Substitutions in a Minibinder Directed at PhnB

The target is the PhnB protein from Pseudomonadota.

Target sequence: MNPYLNFNGNCREALSHYQQVLGAKLLFQHTWAESPMADQMPEGQGDAIMHATLQFPDGSLLMAADYPPADFKPMQGFSLSVNAASVEEAERLFAGLSEGGVVTMPLEPTFWAERFGMCTDRFGTSWMVNCEMKAP

Starting binder sequence: SRELRRLLREYREQLEEIEEEADEIEEEGLAESEEDRAYMRVIRSLIELQRQMIEYYEENPGGNPRMVRLRFSALIYAMRVLLRKLRR

The predicted pose of the binder on its target:
């Protein structure tokens, strides 16, 4: 399963941030201006992302696009989950994802995880960061 | 709704053509590098997404034909760009 995220003009910036914070690699990016459908976008929105795909270090994909403002709805009702290999990594990931956003659950120990936290990043994407307890 | 049903049939046909091309590329051994395998994964994921979207709108006919046309055409085009990269 691969999530497909819809952004309101800031897809490029969001994906650049995820490459930097999460170590993702941009596999493919195509703008509306580069496509034969550029004239169907509002004036000034040709540089918006028609489709892009990131690959994360574990091989999973995230897909995203910018959609016209009239068709855009804020992301709600779901969160993307990332697993950190260490507490240090969890703290680094969470600080990066939550920067300029809203912390909805602070990154802290729980009964199931060394660290767990939730935030909505500055681009409107909701995240869970989870650092599992190491096997004995 | 009649326009929507026509669009969905057209996109299903285009999707079948794309899937056949992807199958041919794999049979010909043209998706062997790490980068090419990643492109193929994207293509296969988009095919499945588009198929699920077609199924959704067939069962929920209140969709706006303009929005369906725009979104579906963008995905079809992205898959064709990726197919062309694999044949280079």
């Amino acid at each position: 399963m691969n999530p497909y995220l819809n952004f309101n003009g800031n897809c490029r910036e969001a994906l650049s941030h995820y490459q930097q914070v999460l170590g993702a690699k941009l596999l493919f990016q195509h703008t509306w201006a580069e496509s034969p459908m550029a004239d169907q976008m509002p004036e000034g929105q040709g540089d918006a992302i028609m489709h892009a795909t990131l690959q994360f270090p574990d091989g999973s994909l995230l897909m995203a696009a910018d959609y016209p403002p009239a068709d855009f709805k804020p992301m709600q009702g779901f969160s993307l989950s990332v697993n950190a290999a260490s507490v240090e990594e969890a703290e680094r990931l969470f600080a990066g994802l939550s920067e300029g956003g809203v912390v909805t659950m602070p990154l802290e120990p729980t009964f199931w995880a060394e660290r767990f936290g939730m935030c909505t990043d500055r681009f409107g994407t909701s995240w869970m960061v989870n650092c599992e307890m190491k096997a004995p | 709704s009649r326009e929507l049903r026509r669009l969905l049939r057209e996109y299903r046909e285009q999707l079948e053509e794309i899937e056949e091309e992807a199958d041919e590329i794999e049979e010909e051994g043209l998706a062997e590098s790490e980068e090419d395998r990643a492109y193929m994964r994207v293509i296969r994921s988009l095919i499945e997404l588009q198929r699920q979207m077609i199924e959704y709108y067939e069962e929920n006919p209140g969709g706006n034909p303009r929005m369906v046309r725009l979104r579906f055409s963008a995905l079809i085009y992205a898959m064709r760009v990726l197919l062309r990269k694999l044949r280079r």

All structures and binding effects described here are model predictions, and experiments might show otherwise.

1. A38W+R66L brings a large predicted loss against the starting design, the first baseline. Originally, binder A38 in helix 2 rests against target L27, and binder R66 in helix 3 forms a salt bridge with target D71. The variant cannot be placed reliably on the target. Crowding by tryptophan or removal of the charge pair could each be responsible.

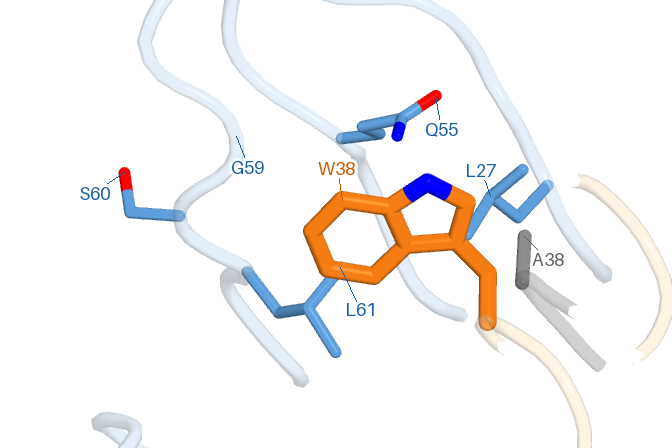
A38W is shown near target L27, Q55 and L61, with the old side chain gray, the new one orange and target residues blue. Dashes in these pictures mark polar contacts in a single prediction; a bond that most other predictions lack is treated as absent in the text.

2. Y77M is predicted to diminish binding. Binder Y77, in helix 3, lies against target H30, S35, P36, M37 and M50, whereas the methionine variant has no dependable bound position. Methionine may lack the polar character that suits this partly polar site.

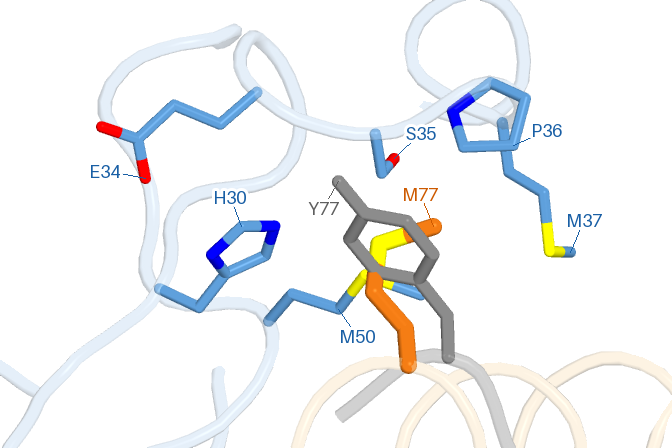
Y77M is shown with target H30, S35, P36, M37 and M50.

3. For L46M+R71K+Y77W, the result is a predicted loss. In helix 2, binder M46 retains target H51 but gives up target M63. In helix 3, K71 preserves arginine's packing and hydrogen bond with target Y67, while W77 trades target M37 for E34. Binder V81 and K85 also leave target F28. Packing seems disturbed, though no single substitution can be blamed.

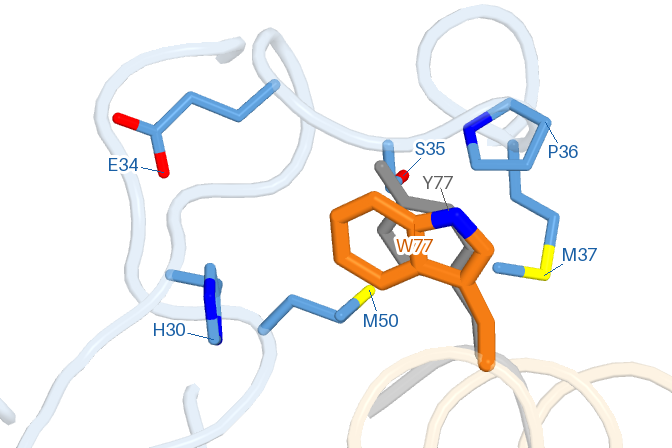
Y77W is shown with target H30, E34, P36, M37 and M50.

4. A large predicted loss follows L70D. Binder L70, in helix 3, nestles against target W32, Q40 and P68; with aspartate, the binding arrangement is uncertain. A short, charged side chain is probably costly to bury against tryptophan and proline rings.

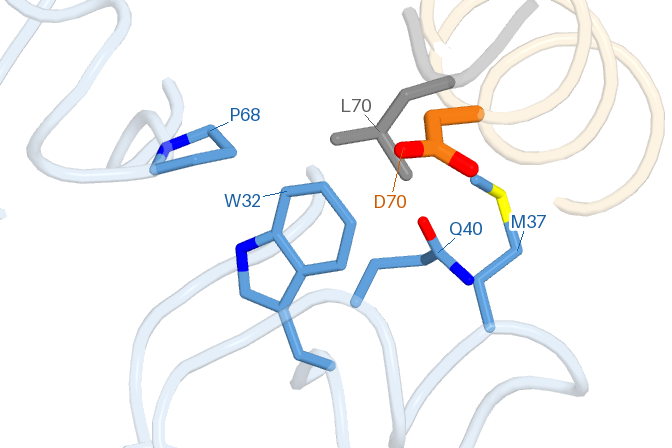
L70D is shown with target W32, M37, Q40 and P68.

5. V81A is predicted to diminish binding. Valine at this helix 3 position touches target F28 and H30, but alanine reaches only F28. The branched side chain appears to help by spanning the two rings.

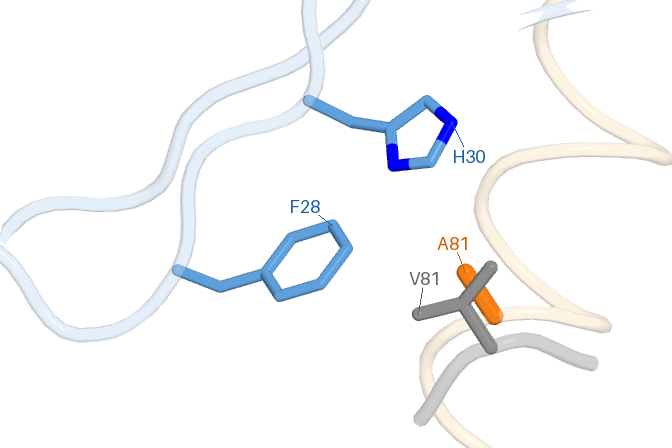
V81A is shown with target F28 and H30.

6. R71A gives a predicted loss. Binder R71 lies along target Y67 and hydrogen-bonds to it, and the alanine variant yields no trustworthy complex. A methyl group is presumably too short to take over arginine's role beside that ring.

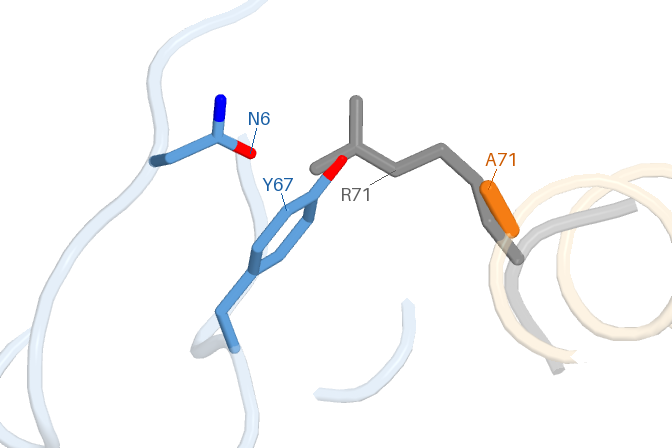
R71A is shown with target N6 and Y67.

7. R41W+A78W is predicted to diminish binding sharply. Binder R41, in helix 2, only grazes target Q55, G59 and L61, while A78, in helix 3, sits against target H51. The variant's placement is unresolved. Tryptophan may not fit where alanine meets the target, but the paired change leaves this unproven.

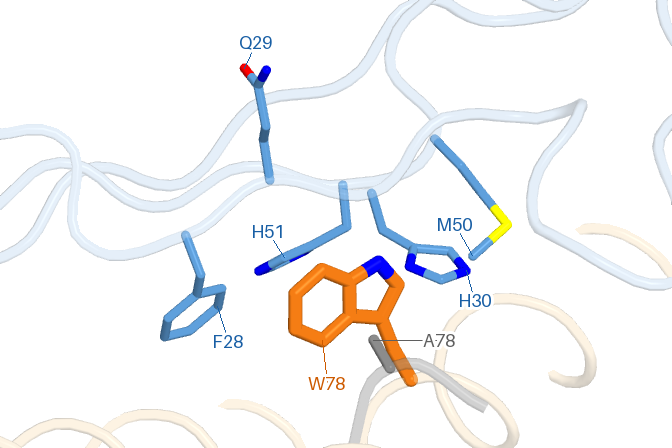
A78W is shown with target F28, H30, M50 and H51.

8. V42I produces a predicted gain and becomes the baseline. Both side chains at this helix 2 position pack against target T53, and the hydrogen bond from binder R71 to target Y67 disappears. The contacts alone do not explain the gain, although isoleucine's extra carbon may fill the space beside the target's strands more completely.

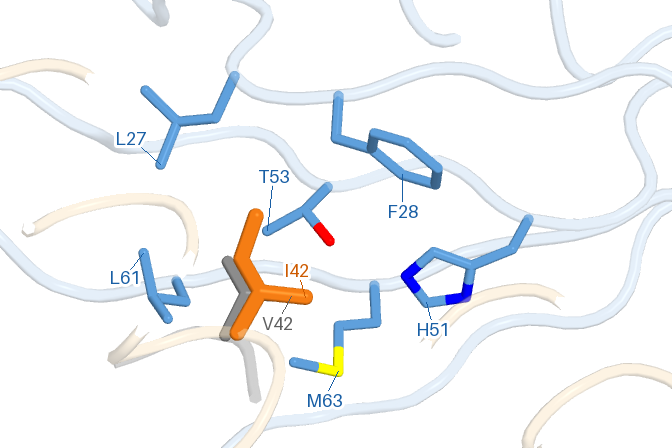
V42I is shown with target L27, T53, L61 and M63.

9. With I42T comes a predicted loss. Isoleucine's packing against target T53 gives way to faint contact with target H51, T53, L61 and M63, although binder L46 picks up target Y4. The order of preference, isoleucine over valine and threonine, suggests that this site rewards nonpolar volume.

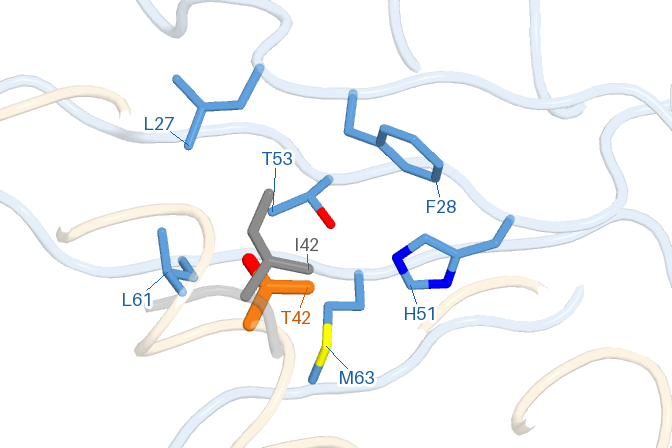
I42T is shown with target H51, T53, L61 and M63.

10. L46V is predicted to diminish binding. Binder L46 packs against target H51 and M63, which the shorter valine merely brushes. Leucine's reach seems to matter, and valine is also generally less favorable in a helix.

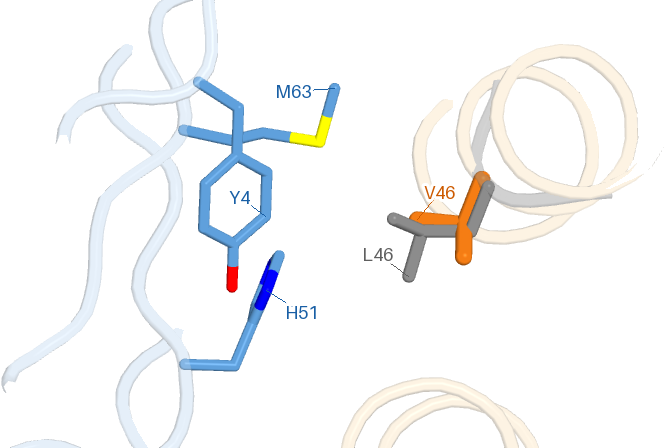
L46V is shown with target Y4, H51 and M63.

11. A38G is predicted to boost binding and is carried forward. Alanine touches target L27, whereas glycine makes no consistent contact with the target. No added interaction accounts for the gain; removing the methyl group may let helix 2 settle more comfortably.

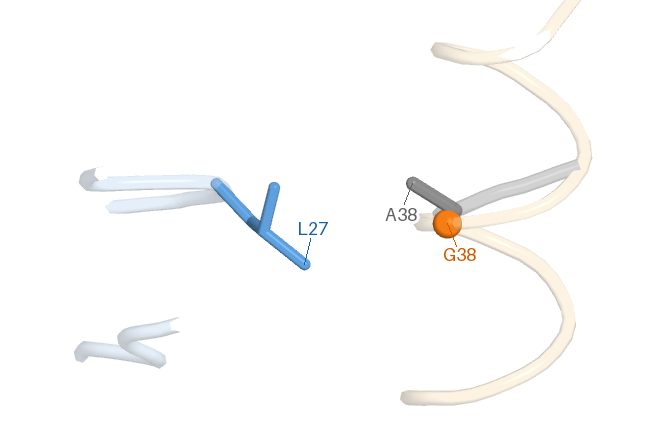
A38G is shown with target L27.

12. The outcome of A74F+V81L is a large predicted loss. In helix 3, binder A74 meets target W32 and M50, and phenylalanine adds target M37 and Y67. Binder L81 keeps valine's partners, target F28 and H30, but binder K85 loses F28. Wider contact need not mean better fit: either larger side chain might displace the helix.

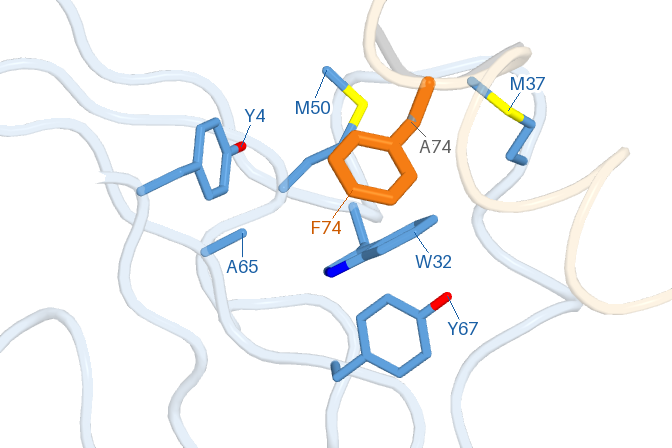
A74F is shown with target W32, M37, M50 and Y67.

13. Y77F leads to a predicted loss. Phenylalanine keeps tyrosine's packing against target H30, S35, P36, M37 and M50, so the contacts offer no explanation. Only the hydroxyl is missing, which, alongside the methionine result, points to a preference for a polar group.

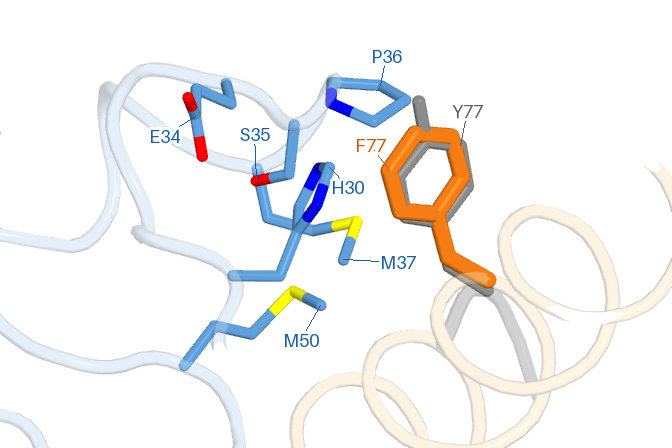
Y77F is shown with target H30, E34, S35, P36 and M37.

14. Y77H leaves predicted binding about the same, and the baseline keeps tyrosine. Histidine replaces packing against target H30 with a hydrogen bond and still touches target S35, P36, M37 and M50. That bond may compensate for the smaller ring.

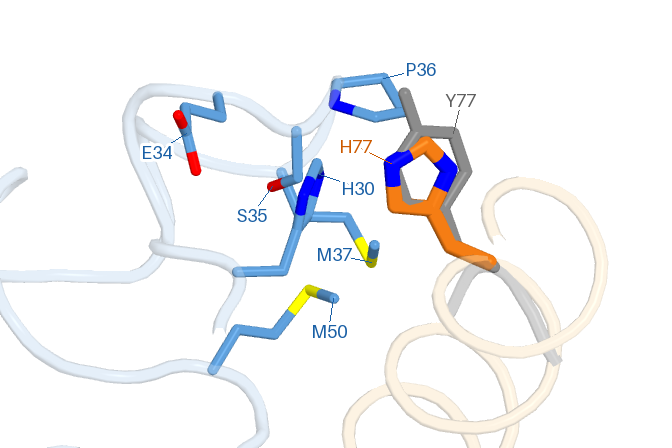
Y77H is shown with target H30, S35, P36, M37 and M50.

15. R71E is predicted to diminish binding. In the baseline, binder R71 packs against target Y67; glutamate does so too and adds a hydrogen bond. The extra bond evidently does not suffice, perhaps because a negative charge is unwelcome near target D71.

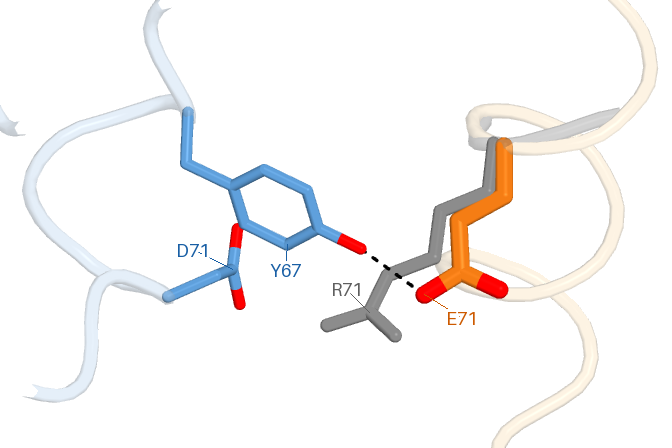
R71E is shown with target Y67 and D71.

16. Y77E makes little predicted difference and is not retained. Glutamate preserves tyrosine's packing partners and hydrogen-bonds to target H30, while binder S73 gains contact with target M37. An aromatic ring thus seems dispensable here when the replacement can pair with H30.

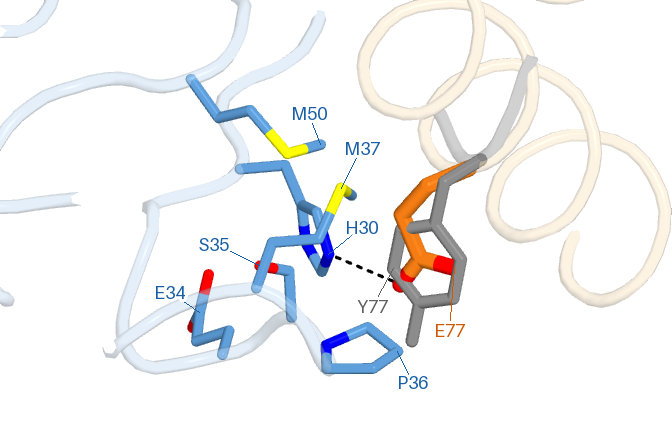
Y77E is shown with target H30, S35, P36, M37 and M50.

17. L49Q+I76M+Y77H yields a predicted gain, and all three substitutions enter the baseline. In helix 2, leucine's packing against target Y4 becomes glutamine's light contact with target N2, Y4 and M63. In helix 3, neither residue at binder position 76 steadily touches the target, and H77 again hydrogen-bonds to target H30. Since Y77H alone is neutral, the gain probably involves one or both of the others, but the contacts do not show how.

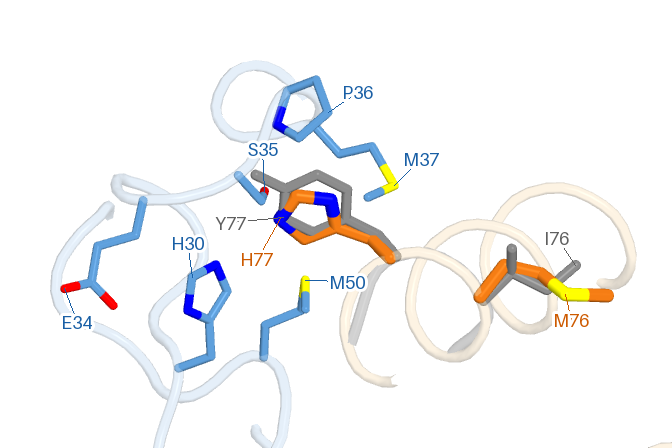
Y77H and I76M are shown with target H30, S35, P36, M37 and M50.

18. A74M+L75R is predicted to boost binding and sets a new baseline. Binder A74, by now against target M37 and M50, becomes a methionine touching target W32, M50 and Y67. Its helix 3 neighbor R75 keeps leucine's contact with target Y4 and hydrogen-bonds to target Y67, as binder R71 ceases to do. Binder L70 exchanges target W32 and Q40 for D71, and binder S73 gains target M37. Flexible methionine may fit where rigid phenylalanine might not, and arginine offers both a nonpolar stem and a polar tip, but their contributions cannot be separated.

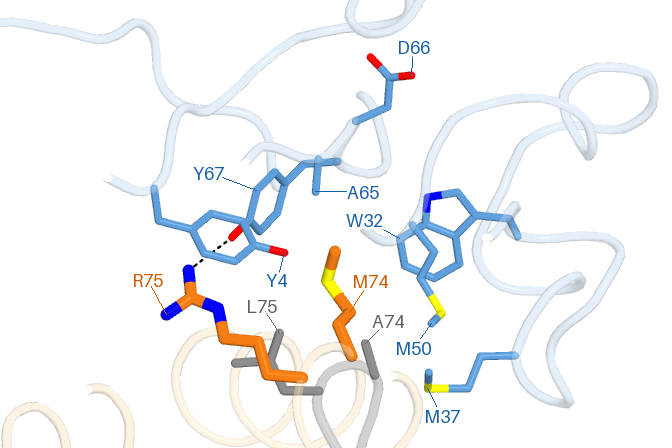
A74M and L75R are shown with target Y4, W32, M50 and Y67.

19. R41L leaves predicted binding essentially unchanged, so arginine stays. Binder R41 now packs against target L61 and hydrogen-bonds to the backbone of target G59; leucine keeps only the packing. The bond may contribute little, or leucine's nonpolar contact may offset its absence.

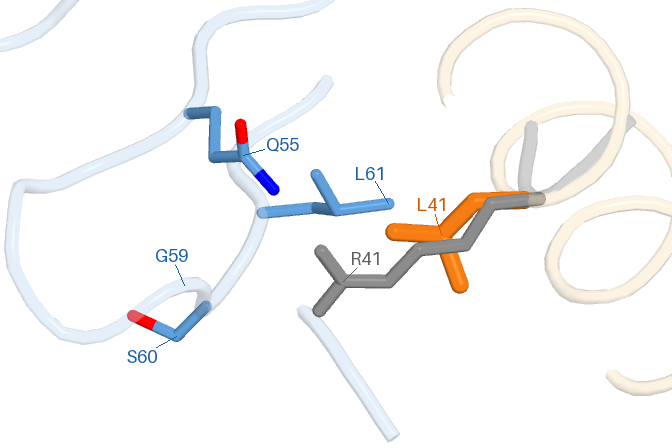
R41L is shown with target Q55, G59, S60 and L61.

The best design overall is the baseline from round 18, carrying A38G+V42I+L49Q+A74M+L75R+I76M+Y77H. It shows a large predicted gain over the starting design, and its interface is modelled with confidence.

Final binder sequence: SRELRRLLREYREQLEEIEEEADEIEEEGLAESEEDRGYMRIIRSLIEQQRQMIEYYEENPGGNPRMVRLRFSMRMHAMRVLLRKLRR

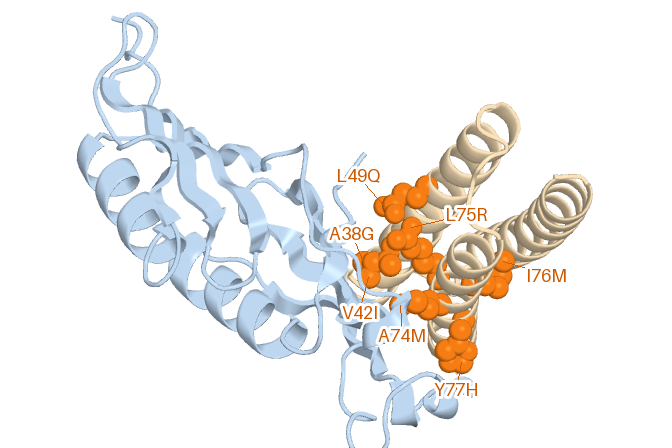
The whole final complex is shown with the target pale blue, the binder pale orange and side chains that differ from the start as orange spheres.

The predictions favor a binder that meets PhnB with well-fitted nonpolar side chains interspersed with polar ones. In helix 2, they favor isoleucine at 42, against target L27, T53 and M63, and leucine at 46, against target Y4, H51 and M63. Glycine is preferred at 38, and 41 accepts arginine or leucine. Binder S45 and Q49 both hydrogen-bond to target N2 in the final model, though neither is tested alone.

In helix 3, the predictions favor leucine at 70 near target P68, arginine at 71 along target Y67, and valine at 81 across target F28 and H30. Methionine at 74 and arginine at 75 are favored as a pair, engaging target W32, M50, Y4 and Y67. Position 77, beside target H30, suits the polar side chains of tyrosine, histidine or glutamate. Binder R66 pairs with target D71, A78 rests on target H51, and L82 and K85 cover target F28, although their individual importance is not established.

The predictions disfavor acidic residues at binder positions 70 and 71, methionine or phenylalanine at 77, and shortened side chains at 42, 46, 71 and 81. Large aromatic residues at 38, 74 and 78 also warrant caution, although each appears only alongside another substitution.